Fitting a nanobody to steroid delta-isomerase

A tryptophan sits in a loop of steroid delta-isomerase from Actinomycetes, offering a broad, flat ring to a potential binder. The surrounding site mixes oily side chains from helices and strands with a histidine and several acidic residues.

The target sequence: MTVTREQVLAVVQSYCDLLTSGTAAQIADLYADDATVEDPLGADVLKGREAIQGFYATIEPLDRHGELKLVRATNNEAAFNFELTIKHANGGMVIAPIDVMTFDDNGKITSMRAFWTQDDIKQL

The starting nanobody: QLQLVESGGGLVQAGGSMRLSCAASGSGYPYTMGWHRQAPGKQRELVAAIYAGEIKYDDSVKGRFTISRDNTKNTVYLQMNSLKVEDTAVYYCARQNIFELDKTYWGQGTQVTVSS

Here is the predicted structure of the unmutated complex.
Amino acid sequence: MTVTREQVLAVVQSYCDLLTSGTAAQIADLYADDATVEDPLGADVLKGREAIQGFYATIEPLDRHGELKLVRATNNEAAFNFELTIKHANGGMVIAPIDVMTFDDNGKITSMRAFWTQDDIKQL
Amino acid sequence: QLQLVESGGGLVQAGGSMRLSCAASGSGYPYTMGWHRQAPGKQRELVAAIYAGEIKYDDSVKGRFTISRDNTKNTVYLQMNSLKVEDTAVYYCARQNIFELDKTYWGQGTQVTVSS
């Protein structure tokens, strides 16, 4: 059984939707049990469910909106650009990374690498 | 629960060296970590910051100070060489969540005194 491009595209869209309204547990559920996250490139590589869920827990309580802007996928990898808007009482920000994900045969994310620096954040 | 634990300050003669450490507790968040300093009567100013592969230094310390990170200990270090009396200050470890850039989490500070 092999993951399809259509399944990969659906997971990428689900990821961005969950960035808006999902819990950290729901986002972590997209990942394989021993998956890795490097966000941004050069950061400590997070491995496994506990580390990945903890990472997404940092955004869970925020006033946030994720929007997929562009995606390209094969049947087991995707690269995509999205915007994450975070609002707070005195303004907000938009971060616009490019992510590269790999997937296993069940459509779980096996690795995620995010390309951005502080220069890719716009203050609102 | 985030905590920042600083160590390594003290008294040193001008021209000497000193190493500051800051251990962060909690998960392996991707945070900007760094050092700021505040001399008597002055505003707190950035000394050095590290985030992933990106490092930034204040111009006054370039070539003399080196920031580094131990990925296995979630600890950042500030190696201070060729110390000058002007480097005398309280040095604060700082951490900033990239998603809440208007919030900085500070350590308690450690005094560095450079005698002539």

Every structure and binding outcome here is computed, not measured. Both chains are numbered sequentially, without an antibody scheme, and CDR1 to CDR3 are the nanobody's binding loops. A script chooses the substitutions, and each mutant is compared with the best so far, the working design. Initially that is the starting nanobody, which cannot be placed reliably on the target.

What does Ala52→Tyr/Asp102→Gly do? It adds a ring to CDR2 and removes a charge from CDR3, at positions with no established contacts.

Prediction: The calculation disfavors it. The mutant has no reliable placement either, so contacts cannot explain why.

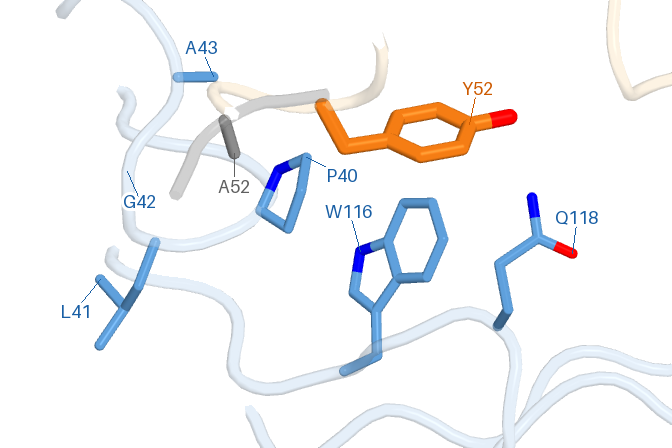
Ala52→Tyr, with the old side chain gray, the new one orange, and target residues including Pro40 and Trp116 blue. These views use one predicted model apiece and draw its polar contacts as dashes; the text goes by what most predictions agree on, which may be fewer bonds.

How about Tyr29→Arg/Leu101→Val? A CDR1 ring becomes a positive side chain and a CDR3 leucine shrinks, their original partners unknown.

Prediction: This mutant scores below the working design. Its position on the target is uncertain, as is the cause.

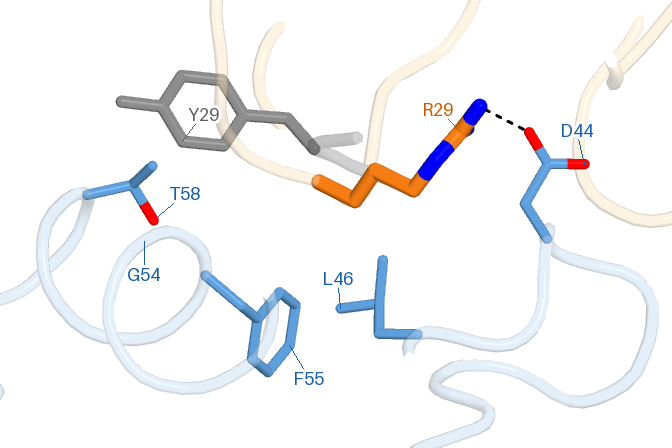
Tyr29→Arg with target Asp44, Phe55 and Thr58.

What happens with Phe99→Leu/Leu101→His? These two oily CDR3 residues have no assigned partners.

Prediction: Modelled binding is weaker. Less hydrophobic surface might be the cost, but no dependable structure supports that guess.

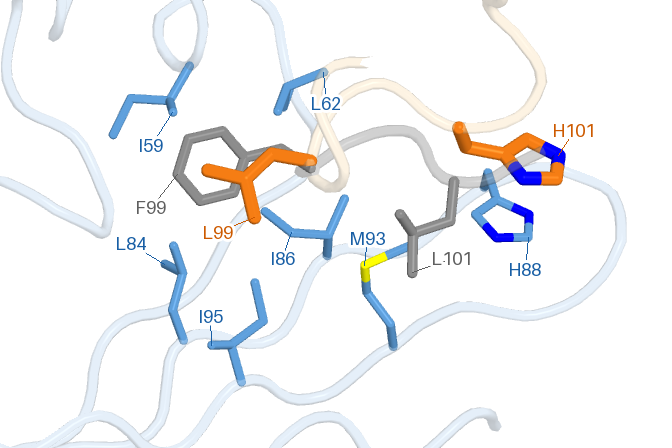
Phe99→Leu/Leu101→His with target Ile86, His88 and Met93.

How does Tyr29→Val/Tyr31→Arg fare? It removes two CDR1 rings whose contacts are unresolved.

Prediction: The pair is disfavored by the calculation. With no trustworthy pose, neither substitution can be blamed alone.

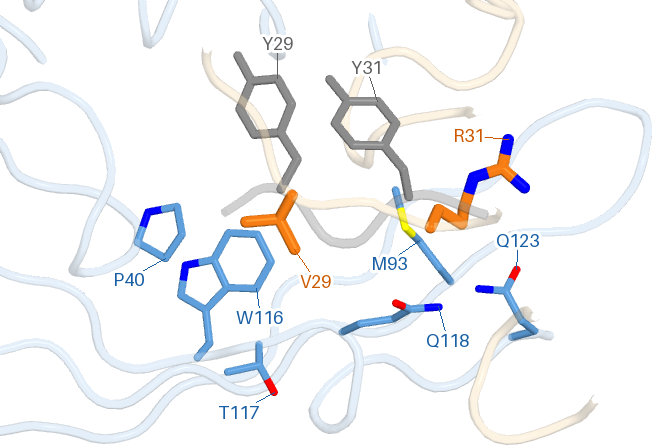
Tyr29→Val/Tyr31→Arg with target Pro40 and Trp116, the old binder laid onto the new pose.

What about Ile98→Val/Phe99→Tyr? One CDR3 residue loses a carbon and its neighbor gains a hydroxyl, again without known partners.

Prediction: Little changes, and the placement stays uncertain. Both swaps are conservative, which may be why. Neither is kept.

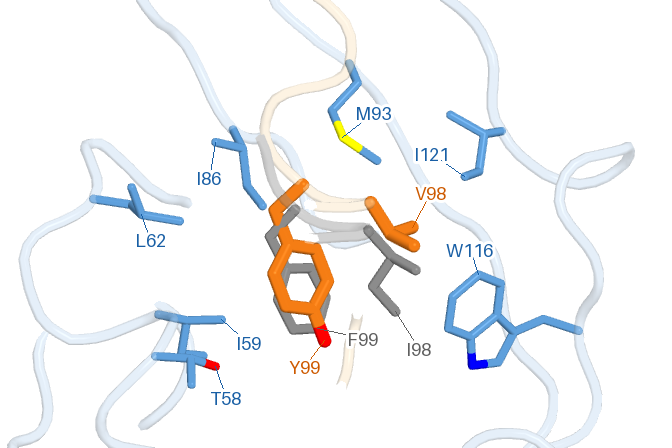
Ile98→Val/Phe99→Tyr with target Ile59, Ile86 and Trp116.

What comes of Glu54→Ser/Leu101→Arg? Replacing these CDR2 and CDR3 residues, neither reliably located, makes the nanobody more positive.

Prediction: It scores about level with the working design. Ser54 meets target Thr117 and Arg101 meets target Gln123, but these contacts bring no net advantage.

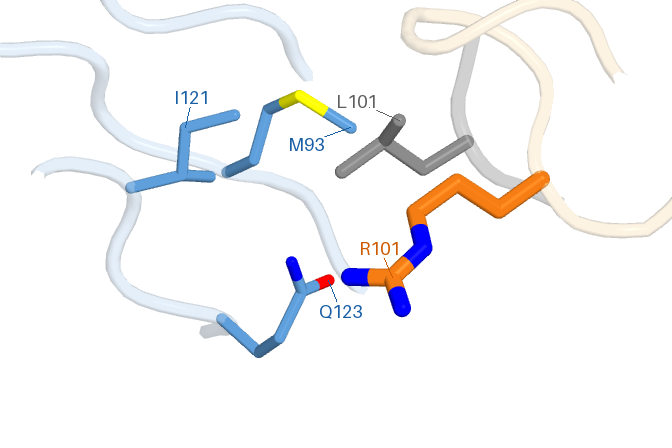
Leu101→Arg with target Met93, Ile121 and Gln123.

And Pro30→Gly/Glu100→Asp? This loosens the CDR1 backbone and shortens a CDR3 acid, both with undetermined contacts.

Prediction: The result is essentially unchanged, so the starting nanobody stays. Gly30 finds no steady partner, and Asp100 only grazes target Leu62.

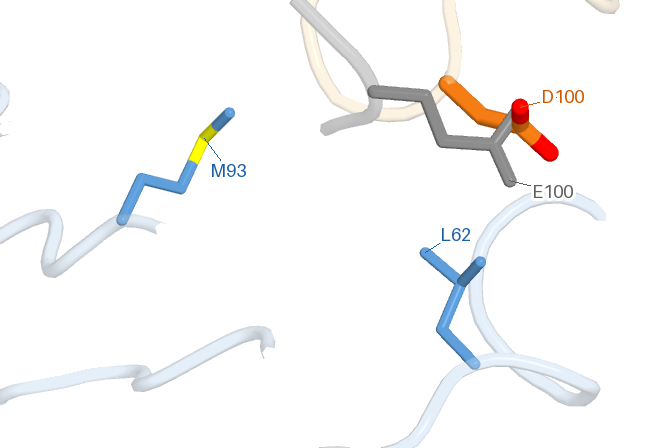
Glu100→Asp with target Leu62 and Met93.

What does Tyr51→Phe/Glu100→Asp do? The shorter acid now accompanies the removal of a CDR2 hydroxyl, with neither old residue's partners known.

Prediction: The calculation favors this mutant, which becomes the working design. Phe51 rests against target Pro40 and Trp116, and Asp100 against target His88. A plain aromatic ring plausibly suits proline and tryptophan because it has no hydroxyl to bury. Asp100 brings no gain alongside Gly30, which points toward Phe51 without isolating it.

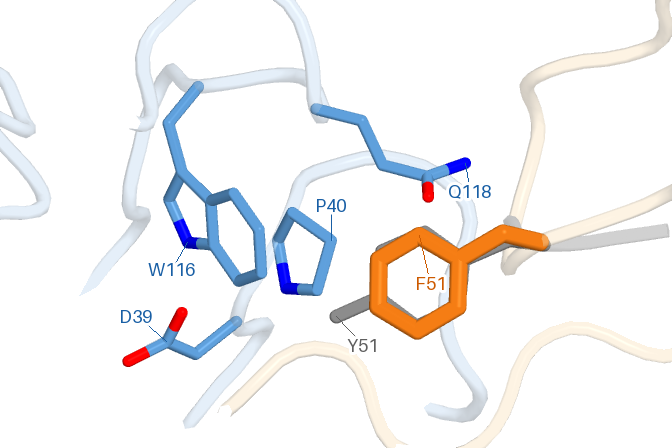
Tyr51→Phe with target Pro40, Trp116 and Gln118.

How about Phe51→Val/Lys56→His? Phe51 lies against target Pro40 and Trp116, while Lys56, also in CDR2, brushes target Asp119.

Prediction: Computed binding weakens, and the pose is no longer reliable. Valine is probably too short to replace the ring, though losing a positive charge near an acid could also matter.

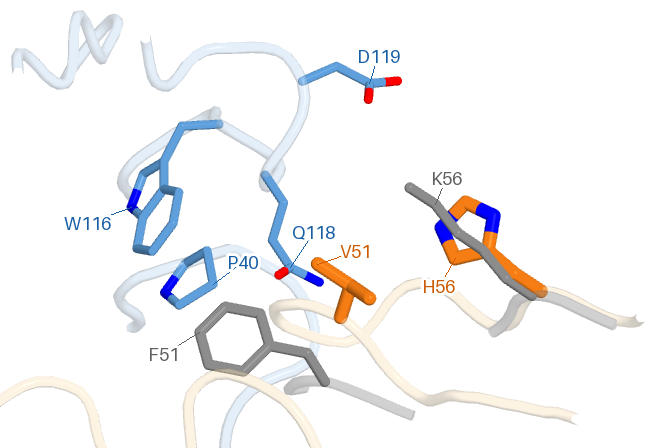
Phe51→Val/Lys56→His laid onto the earlier design's pose, with target Pro40, Trp116 and Asp119.

What happens with Gly53→Arg/Leu101→Pro? Gly53 in CDR2 lightly touches target Leu41 and Gly42, and Leu101 just reaches target Gln123.

Prediction: This mutant scores above the working design and replaces it. Arg53 lies against target Gly42, and Pro101 against target His88 and Met93. Elsewhere, nanobody Pro30 gains target Phe55, and nanobody Phe99 gains target Ile95 and Trp116. The nanobody's Ala52 and Asp100 give up packing against target Pro40 and His88, respectively, while its Glu54 no longer crowds the like-charged target Asp119. Proline may stiffen CDR3 into a shape that seats Phe99 better, and less repulsion may help, but the two substitutions cannot be separated.

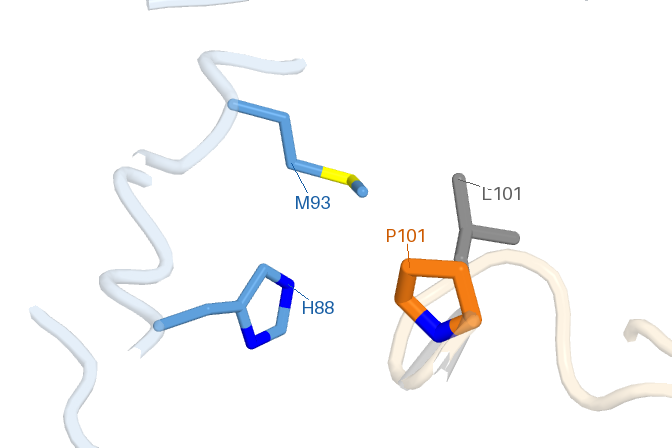
Leu101→Pro with target His88 and Met93, the old binder laid onto the new pose.

How does Gly28→His/Arg53→Thr fare? Gly28 in CDR1 skims target Asp44, and Arg53 leans on target Gly42.

Prediction: It is roughly a tie, and the working design stays. His28 makes no lasting contact, and nearby packing shifts. Thr53 still meets target Gly42, suggesting that this contact needs neither arginine's length nor its charge.

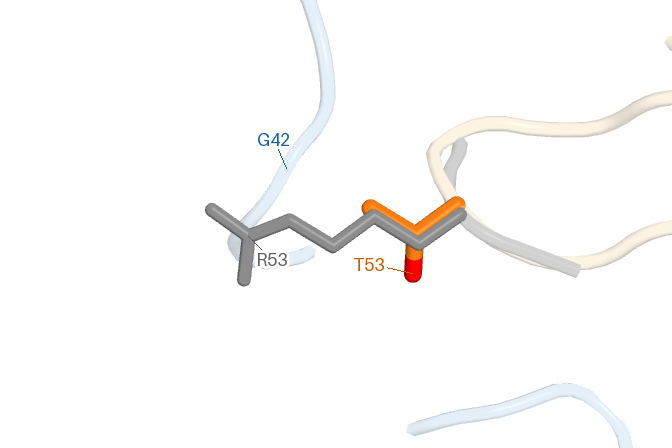
Arg53→Thr with target Gly42.

What about Ser27→Asn/Phe99→Tyr? Ser27 in CDR1 has no regular partner. Phe99 nestles among target Ile59, Ile86, Ile95 and Trp116, and its backbone hydrogen-bonds to target His88.

Prediction: The calculation has no clear preference, so neither is adopted. Asn27 stays unengaged. Tyr99 loses the tryptophan contact but keeps the isoleucines and the hydrogen bond, which may be enough.

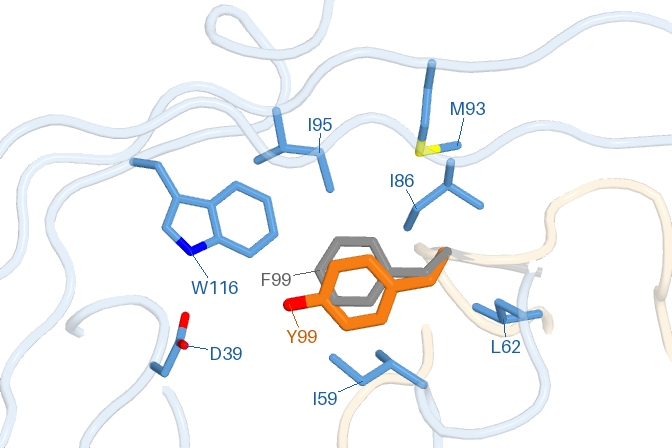
Phe99→Tyr with target Ile59, Ile86, Ile95 and Trp116.

What comes of Tyr29→Gln/Phe99→Trp? Tyr29 covers the target's helical Gly54, Phe55 and Thr58, while Phe99 occupies the isoleucine patch.

Prediction: Expected binding is about the same, and the working design stands. Gln29 hydrogen-bonds to target Asp44, and nanobody Pro30 picks up target Thr58. Trp99 retains target Ile59, Ile86 and the backbone bond to His88. The new contacts may offset the lost packing.

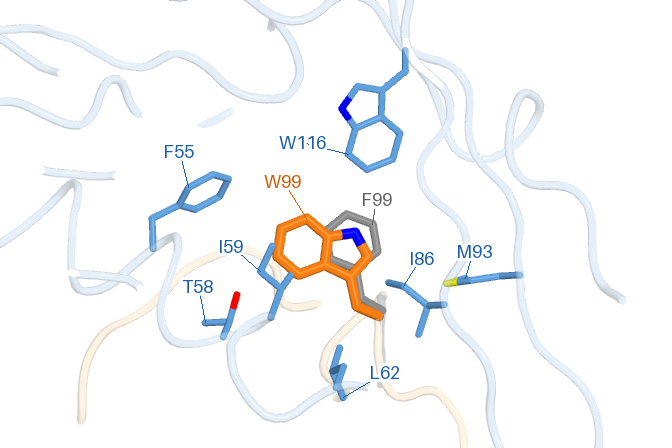
Phe99→Trp with target Ile59, Ile86 and Trp116.

What does Ser27→Val/Phe51→Arg do? Ser27 lacks a steady contact, whereas Phe51 now touches target Pro40, Trp116 and Gln118.

Prediction: It scores below the working design. Val27 finds no stable partner, and Arg51 keeps only target Trp116. Nanobody Ile98 also loses target Gln118, and nanobody Phe99 loses target Trp116. A flexible, charged side chain seems a poor substitute for a ring on this largely nonpolar surface.

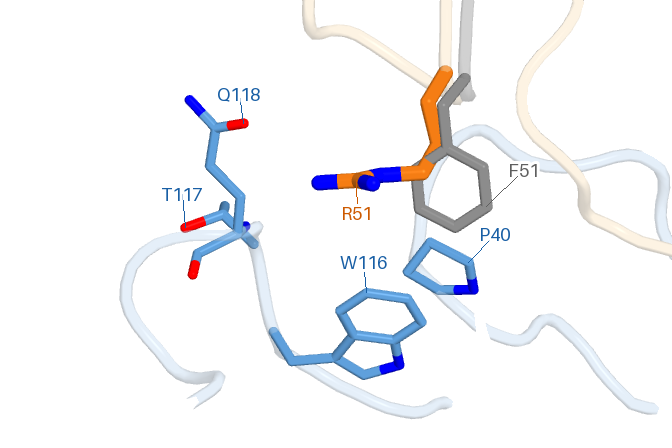
Phe51→Arg with target Pro40, Trp116, Thr117 and Gln118.

And Phe51→Arg/Asp100→Glu? Phe51 has those same partners, and Asp100 sits against target Leu62.

Prediction: Modelled binding is far weaker, with no reliable placement left. Both mutants carrying Arg51 fall behind, which implicates the lost ring. The longer acid may add to the damage, though no contacts are available to show how.

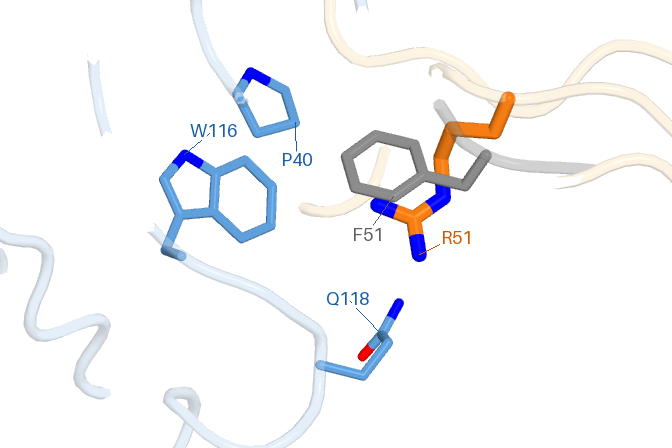
Phe51→Arg with target Pro40, Trp116 and Gln118.

How about Gly28→Lys/Phe99→Met? Gly28 is at the edge of target Asp44, and Phe99 contacts the target's isoleucines and Trp116.

Prediction: The mutant comes out about even and is set aside. Lys28 only grazes target Asp44 and Leu46. Met99 fits against target Leu84, Ile86 and Ile95 and preserves the backbone bond to His88. Apparently a long, flexible hydrophobic chain can stand in for a ring here.

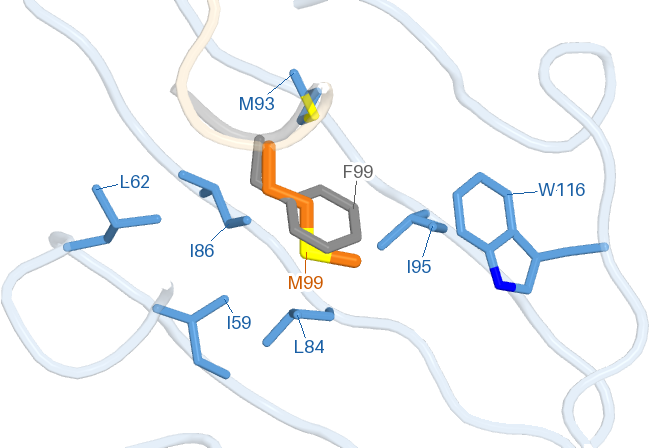
Phe99→Met with target Leu84, Ile86 and Ile95.

What happens with Pro30→Asn/Asn97→His? Pro30 rests on target Phe55, and Asn97 in CDR3 scarcely reaches target Thr58.

Prediction: This pair is favored by the calculation and carried forward. Asn30 keeps the Phe55 contact and hydrogen-bonds to target Thr58, while His97 bonds to that threonine's backbone. Nanobody Phe99 gains target Met93, although nanobody Asn71 and Ile98 lose target Asp44 and Ile121, respectively. Anchoring two loops to one helix residue probably outweighs those losses, but neither substitution is tested alone.

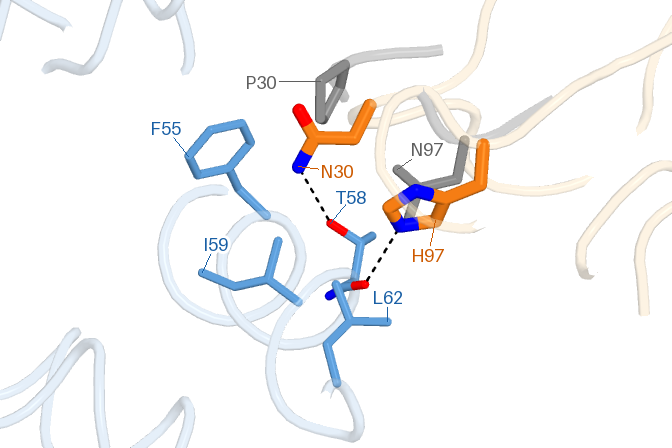
Pro30→Asn/Asn97→His with target Phe55, Thr58 and Ile59.

The best design overall carries Pro30→Asn/Tyr51→Phe/Gly53→Arg/Asn97→His/Glu100→Asp/Leu101→Pro. It scores far above the start, and its interface is predicted with moderate confidence.

Its sequence: QLQLVESGGGLVQAGGSMRLSCAASGSGYNYTMGWHRQAPGKQRELVAAIFAREIKYDDSVKGRFTISRDNTKNTVYLQMNSLKVEDTAVYYCARQHIFDPDKTYWGQGTQVTVSS

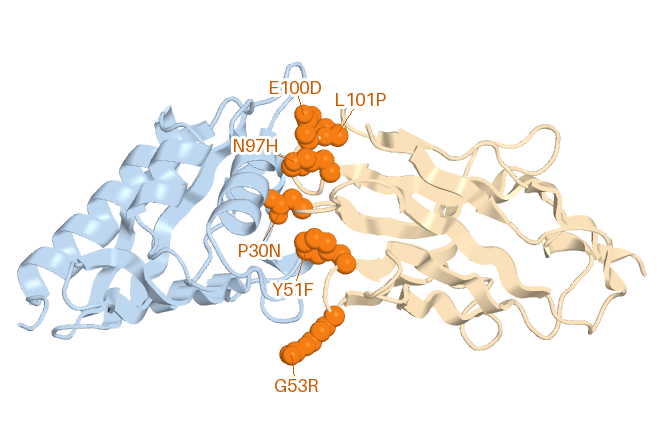
The final complex, with the target pale blue, the nanobody pale orange, and side chains that differ from the start as orange spheres.

For this target, the predictions favor two hydrophobic anchors. One is phenylalanine at nanobody position 51, against target Pro40, Trp116 and Gln118, with nanobody Ile98 sharing the latter two. The other is a large side chain at position 99, among the target's isoleucines, its backbone bonded to target His88. Phenylalanine, tyrosine, tryptophan and methionine all appear acceptable there, while leucine is seen only in a disfavored pair.

Around these anchors, the calculation favors hydrogen-bonding side chains at nanobody positions 30 and 97, facing target Thr58, and designs with a short acid at 100 and proline at 101, beside target Leu62 and His88. Nanobody positions 27, 28 and 53 look more permissive. The clearest thing to avoid is a small or charged replacement for Phe51. Because every mutant pairs two substitutions, these preferences remain inferences from predicted binding.